The starting design is a 125-residue nanobody that sits against the 4Fe-4S-binding domain of NfuA, an Fe-S cluster biogenesis protein from Actinomycetes, through its CDR2 and CDR3 loops. All structures and binding changes described here come from computation, not laboratory measurement.

Target sequence: MTIDQAQLEQLKQTLQADDYRLDVDVQGDSADVAIVAGPDACEECLVPKPLMQSMLAPVLGVQPDSIRLTYPTDKA

Starting nanobody, numbered sequentially rather than by an antibody scheme: QVQLVESGGGLVQTGGSLRLSCAASGRTDSIYAMGWFRQAPGKEREFVSSINLVYGITFYANSVKGRFTISRDNAKNTVYLQMNSLKAEDTAVYYCAASTRPSLNRLREDRVDYWGQGTQVTVSS

Folding the sequences together gives this model.
């Protein structure tokens, strides 16, 4: 399992332009991913979680269903 | 510079269908997303649908989900809005919009760089 660091950095920069922070923790065959909204971010504007998982999977070297994804709109 | 030209509007009865087109011309290689907003008389302009041209991701306002479909013609820098099961509340001027900013969001009105002139859609009973 190999993380594509260049693609990950580009994804982080794309999210930062909309005032999100991407937090990634890869654990073998799985990953914990959180998208944290800054004050200027539109929390409801993000792509649906399944689509985000599909975009992240090849970048992180894991399966989409192995990504535990937290969105800003999740319950606290 | 980019110019957006809408077409396909008109008068249609409730339950009917229309297909809107928006053709982009000029320096279109910088366009990252295109979409549709609408403005009914006496109301503020509202988001309808958008498509990310890099990833193909589509977004819809809740009021149109299941009835409207956005699509693109990759070769022509043209997006379409197929509007089915039209209701009276869909009556509005529909504006094509384009943004040059990379984003994974639905198209935000404050991120639109280019607007079309608008096309009238009228749904009558």
């Amino acid at each position: 399992m190999t993380i594509d660091q260049a693609q990950l950095e580009q994804l982080k920069q794309t999210l930062q332009a909309d005032d999100y922070r991407l937090d990634v923790d890869v654990q073998g065959d799985s990953a914990d991913v959180a998208i944290v909204a800054g004050p200027d971010a539109c929390e409801e504007c993000l792509v649906p979680k399944p689509l985000m998982q599909s975009m992240l999977a090849p970048v992180l070297g894991v399966q989409p269903d192995s990504i535990r994804l937290t969105y800003p709109t999740d319950k606290a | 510079q980019v110019q957006l030209v809408e077409s396909g509007g008109g008068l249609v009865q409730t339950g009917g269908s229309l297909r809107l087109s928006c053709a982009a011309s000029g320096r279109t290689d910088s366009i990252y997303a295109m979409g549709w907003f609408r403005q009914a008389p006496g109301k503020e302009r509202e988001f309808v649908s958008s498509i990310n041209l890099v990833y193909g991701i589509t977004f819809y306002a809740n009021s149109v989900k299941g009835r409207f479909t956005i699509s693109r013609d990759n070769a022509k820098n043209t997006v379409y809005l197929q509007m089915n099961s039209l209701k009276a509340e869909d009556t509005a001027v529909y504006y094509c919009a384009a943004s040059t900013r990379p984003s994974l969001n639905r198209l935000r009105e404050d991120r639109v760089d280019y607007w079309g002139q608008g096309t009238q859609v009228t749904v009558s009973s």

In CDR2, Y55, I57 and F59 cover a hydrophobic patch formed by the target's V47, L51 and M55, while L104 of CDR3 rests on target L15 and M55. The binder's R101, S103 and R111 converge on the target's helical D18. N105 hydrogen-bonds to target Y20 and, with R106 and R108, lies along the target loop bearing C42 and C45. Each trial modifies the best design so far, called the reference.

Swapped into the starting design, N105H is predicted to impair binding. The original CDR3 asparagine lies against target Y20 and C45 and hydrogen-bonds to the tyrosine, whereas histidine yields no reliable model of the complex. Histidine can also form hydrogen bonds, but its ring may be too bulky or present its polar atoms at the wrong angle.

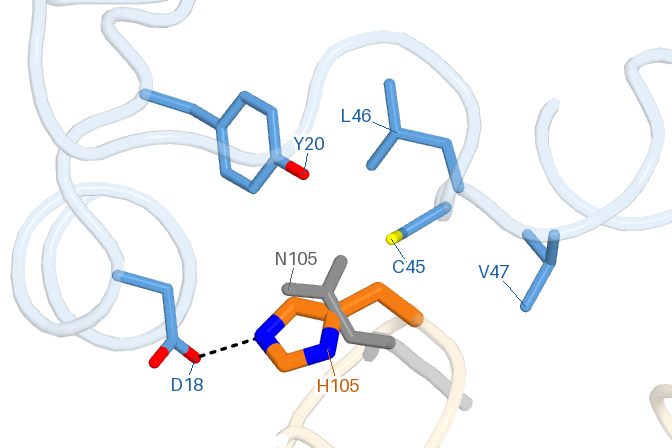
N105H beside target D18, Y20 and C45, with the old side chain in gray, the new one in orange and target residues in blue. Throughout, dashed lines are the polar contacts of just the one model drawn; the text follows the consensus of the predictions, so the two can differ.

For I57V, the computed result is tighter binding, and this design becomes the reference. In CDR2, isoleucine touches target V47 and L51; valine keeps L51 and trades V47 for P48. Binder F59 also gains contact with target L46, N105 with D18, and R111 hydrogen-bonds to the backbone of A17. Removing one carbon while staying hydrophobic may let the whole binder settle more closely.

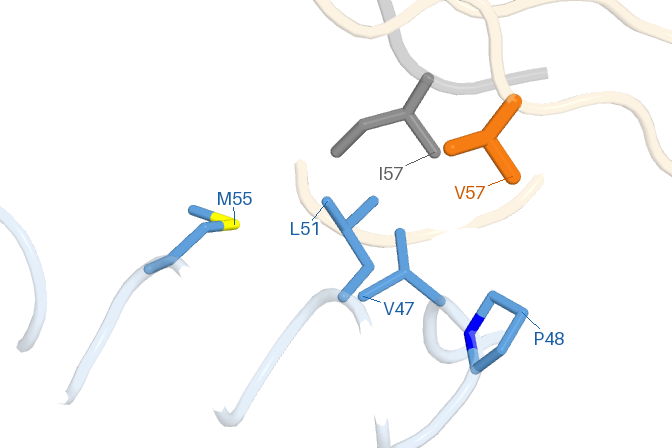
I57V with target V47, P48 and L51.

A33T+D110R, spanning CDR1 and CDR3, strengthens predicted binding, and both substitutions are carried forward. Position 33 makes no lasting contact before or after. D110 makes none either, but R110 grazes target D40, and binder R101 is again seen in a salt bridge with D18. Replacing a negative charge with a positive one plausibly suits these target aspartates, although neither substitution can be credited alone.

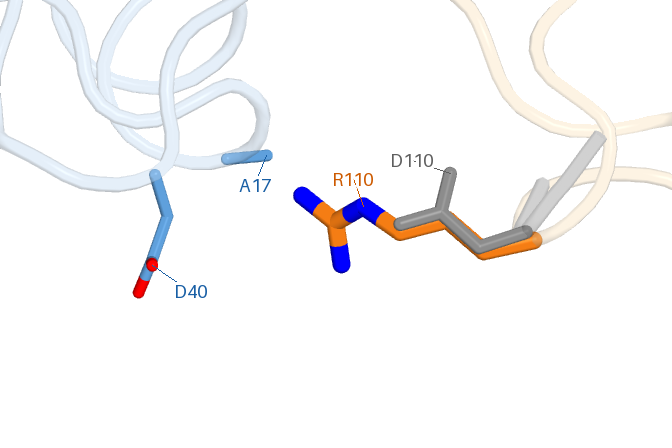
D110R with target A17 and D40.

N105F is expected to come out far behind the reference. The asparagine now nestles among target D18, Y20 and C45, still hydrogen-bonded to Y20, and with phenylalanine the binder cannot be placed with confidence. The ring is both larger and unable to make that bond, so crowding and lost polarity are each possible causes.

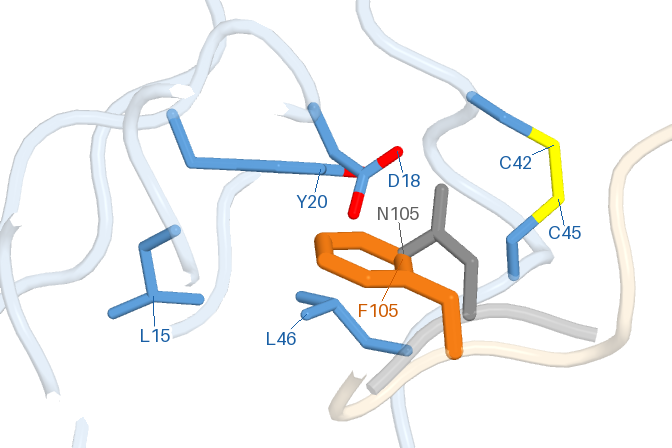
N105F among target D18, Y20 and C45.

With Y55T, predicted binding goes down. The CDR2 tyrosine leans on the target's M55, while threonine holds no consistent contact, and the salt bridge from binder R101 to D18 disappears. A short, partly polar side chain probably covers too little of this hydrophobic helix surface.

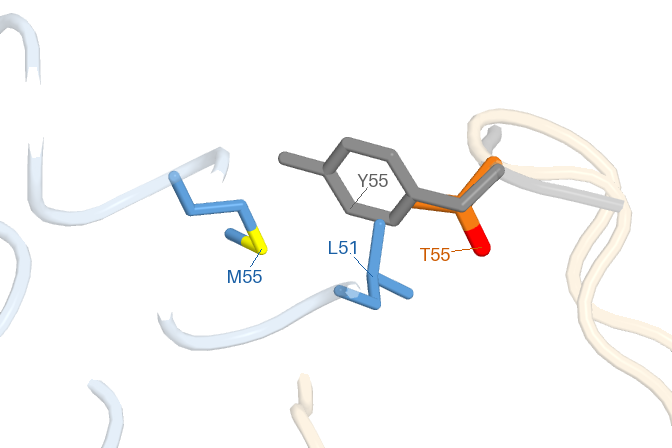
Y55T facing target L51 and M55.

Introduced into the reference, S103G is predicted to impair binding severely. The CDR3 serine hydrogen-bonds to target D18, and the glycine variant has no dependable binding arrangement. Glycine removes the hydroxyl and makes the backbone more flexible, either of which could unsettle this part of the loop.

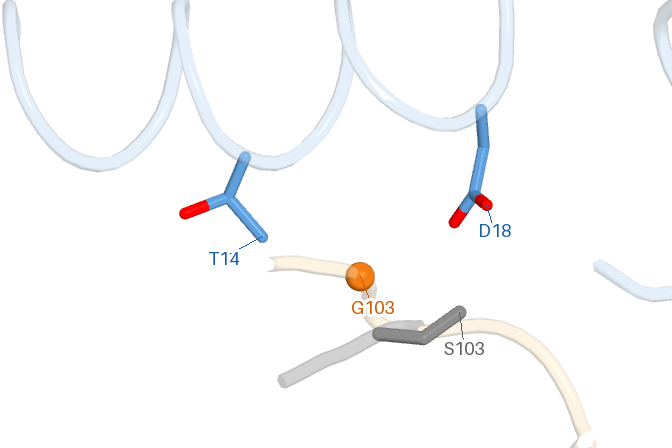
S103G near target T14 and D18.

The calculation for R111Y gives much weaker binding. Arginine at this CDR3 position forms a salt bridge with target D18, which tyrosine only brushes, and binder L104 loses its contact with target L15. A neutral ring cannot balance the aspartate's charge, and the loss appears to spread to nearby hydrophobic packing.

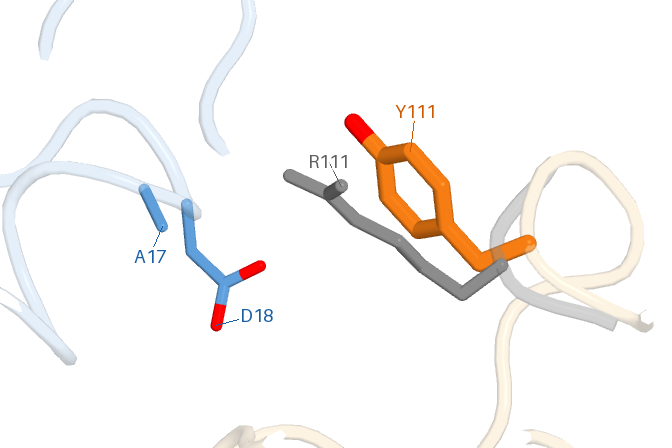
R111Y with target A17 and D18.

D113S, in CDR3, leaves predicted binding about as it is and is not retained. Neither aspartate nor serine keeps any contact with the target. Removing a negative charge from the binder thus seems not to be useful in itself, at least away from the interface.

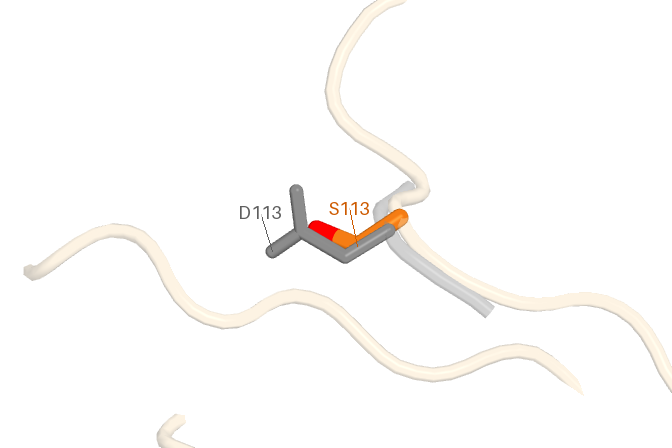
D113S, with no target residue near enough to be drawn.

Y55L+R106H should, by prediction, fall far behind the reference. In CDR2, leucine only skims the target's M55, on which tyrosine rests. In CDR3, histidine preserves both the arginine's packing and its backbone hydrogen bond with target C45. Binder L104 gains target T14 but loses V47, and the R101 salt bridge to D18 is gone. Poorer coverage of the helix and the loss of a positive charge could each contribute, and the trial does not separate them.

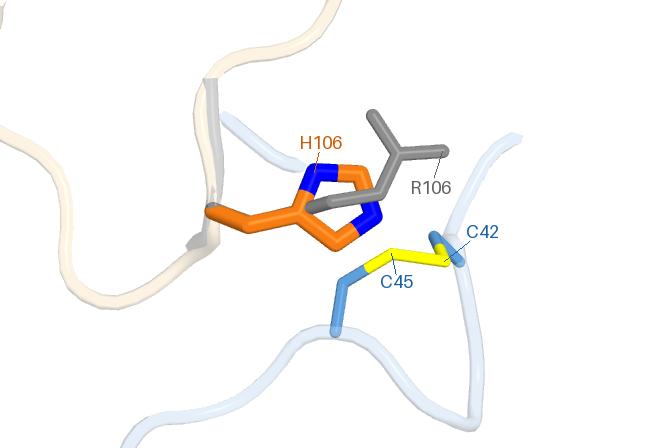
R106H beside target C42 and C45.

With R108P, modelled binding drops sharply. The CDR3 arginine lies along target C42 and C45, whereas proline gives no trustworthy complex. Proline lacks the reach to cover that loop and also constrains the binder's backbone, which may distort CDR3.

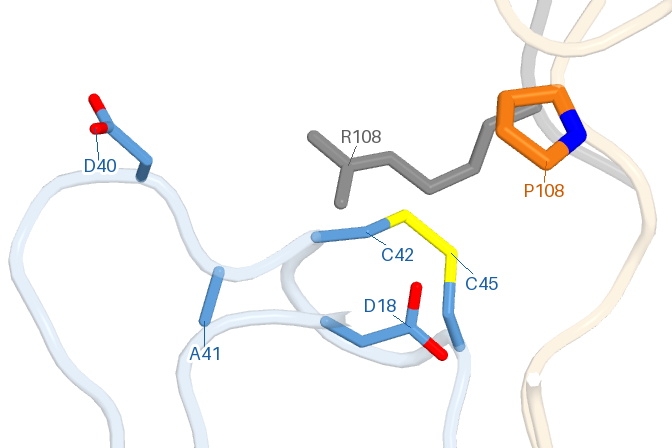
R108P by the target loop containing D40, C42 and C45.

Placed in the reference, R108Q is predicted to weaken binding greatly. Glutamine keeps the arginine's contact with target C45 but loses C42, while target V47 gains contact with binder V57 and loses it with L104. Since glutamine imposes no proline-like constraint, the arginine's length or charge appears to matter in its own right.

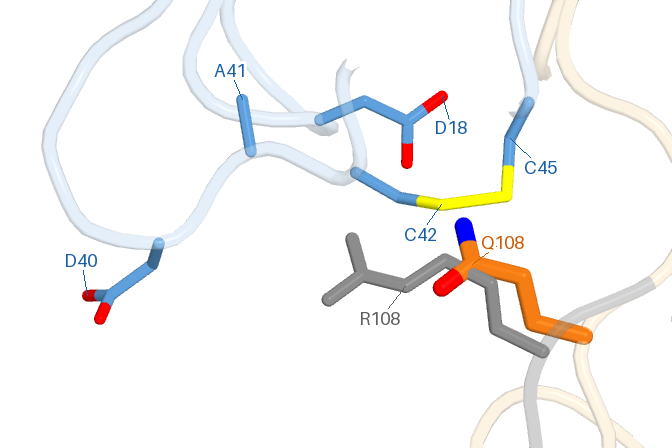
R108Q with target D40, C42 and C45.

The computed outcome for N105L is far weaker binding. The asparagine's contacts with target D18, Y20 and C45 give way to an uncertain placement of the binder. Leucine is close to asparagine in shape but nonpolar, so bulk alone is an unlikely explanation. Taken with histidine and phenylalanine, it suggests that the site needs a compact side chain able to hydrogen-bond to Y20.

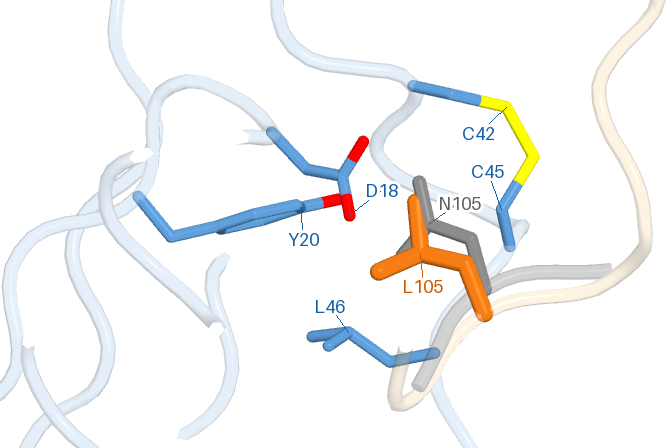
N105L among target D18, Y20 and C45.

R101Q, in CDR3, greatly weakens predicted binding. Arginine touches target A17 and pairs with D18, but with glutamine no convincing complex emerges. Glutamine remains polar, so the missing positive charge near the aspartate is a reasonable suspect, though its shorter reach may also count.

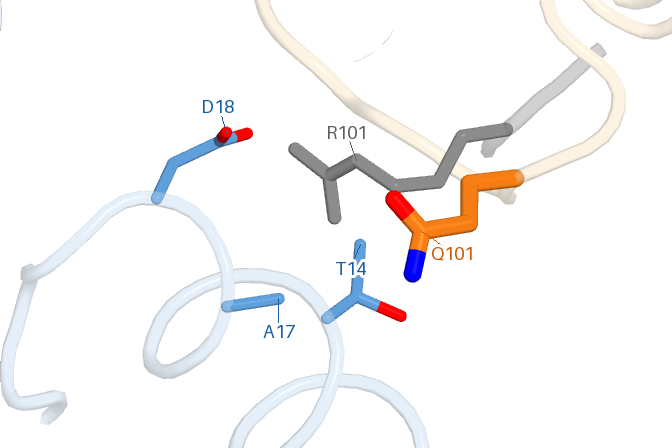
R101Q near target A17 and D18.

Y55K is expected to finish well behind the reference, by a large margin. Lysine maintains no target contact in place of the tyrosine's packing on M55. Binder L104 also loses its contacts with target L15 and V47, including a backbone hydrogen bond, while N105 picks up L46 and the V47 backbone. A charged tip is probably ill suited to this hydrophobic patch, and CDR3 seems to shift as a result.

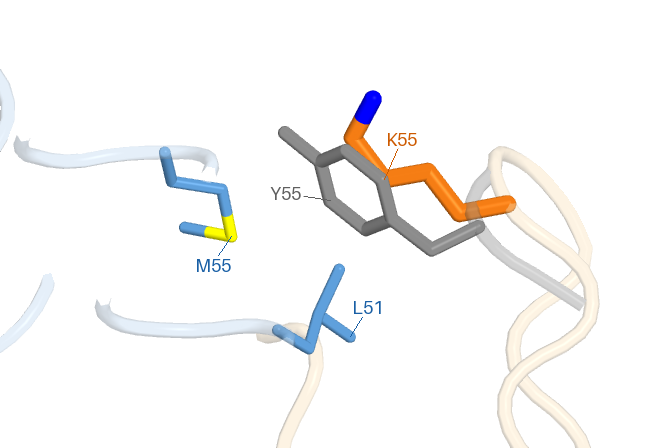
Y55K facing target L51 and M55.

With R108F+R110H, predicted binding falls steeply. Of these CDR3 residues, F108 scarcely reaches target C45 where arginine covers both C42 and C45, and H110 gives up the slight contact with D40. New hydrogen bonds appear from binder Y32, L104 and N105, but the F59 contact with L46, the R101 salt bridge and the L104 backbone bond to V47 are lost. The result fits the other replacements of R108, although losing R110 may share the responsibility.

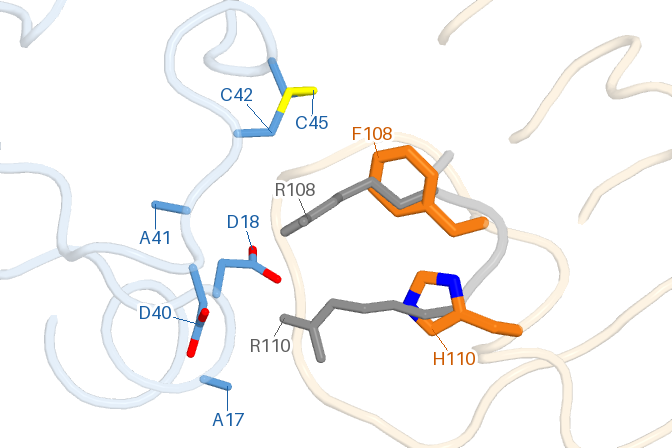
R108F+R110H with target D40, C42 and C45.

Swapped into the reference, Y55I is predicted to boost binding, and it is kept. Where tyrosine contacts only the target's M55, isoleucine contacts both L51 and M55. The gain comes despite losing the R101 salt bridge to D18 and the L104 packing on V47. Isoleucine is branched near the backbone like threonine but longer and wholly nonpolar, which may explain its fit. Leucine's poorer contact hints that shape matters too, though it was tried only alongside R106H.

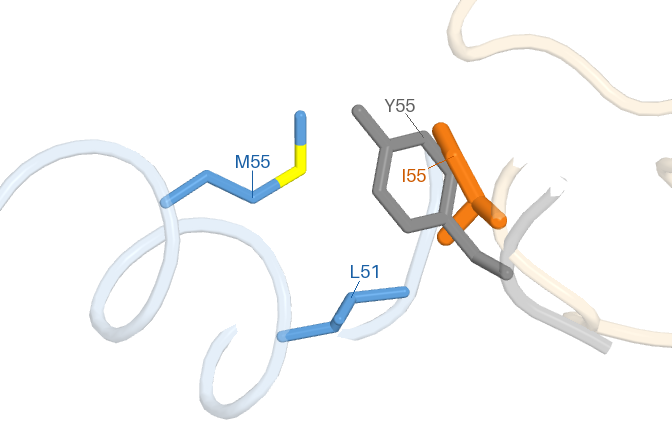
Y55I against target L51 and M55.

The best design overall is therefore A33T+Y55I+I57V+D110R, which has a confidently modelled interface and is predicted to bind far better than the start.

Final sequence: QVQLVESGGGLVQTGGSLRLSCAASGRTDSIYTMGWFRQAPGKEREFVSSINLVIGVTFYANSVKGRFTISRDNAKNTVYLQMNSLKAEDTAVYYCAASTRPSLNRLRERRVDYWGQGTQVTVSS

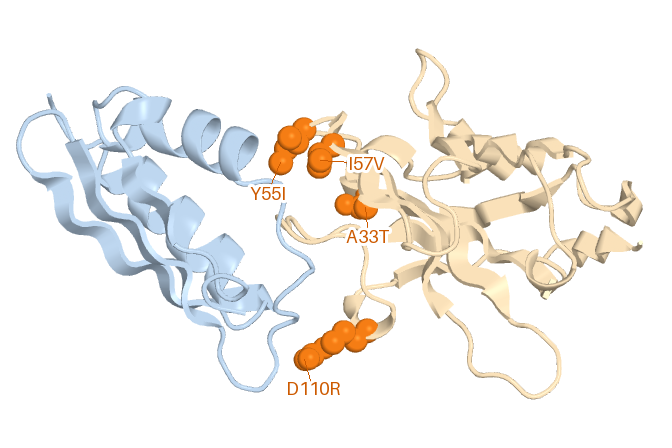
The final complex, with the target in pale blue, the binder in pale orange and side chains that differ from the start as orange spheres.

On the target's hydrophobic patch, the predictions favor branched aliphatic residues at binder positions 55 and 57: isoleucine against L51 and M55, and valine against L51. Beside them, F59 covers target L46 and V47, and L104 covers L15, M52 and M55, although neither was varied. A short polar or a charged side chain at position 55 is disfavored.

Around target D18, the predictions favor the S103 hydroxyl and the positive charge of R111. Arginine is also preferred to glutamine at binder position 101, even though its salt bridge comes and goes and is absent from the final model. Position 105 favors asparagine, hydrogen-bonded to target Y20, over rings or leucine. Along the cysteine loop, R108 spans target C42 and C45 and bonds to the D40 backbone in the final model, while L104 and R106 pair backbone to backbone with V47 and C45 respectively. T33 and R110 are supported only as a pair, and position 113 appears tolerant. The changes to avoid, on these predictions, are those that remove the charge at 101 or 111, the hydrogen-bonding group at 103 or 105, or the long arginine at 108.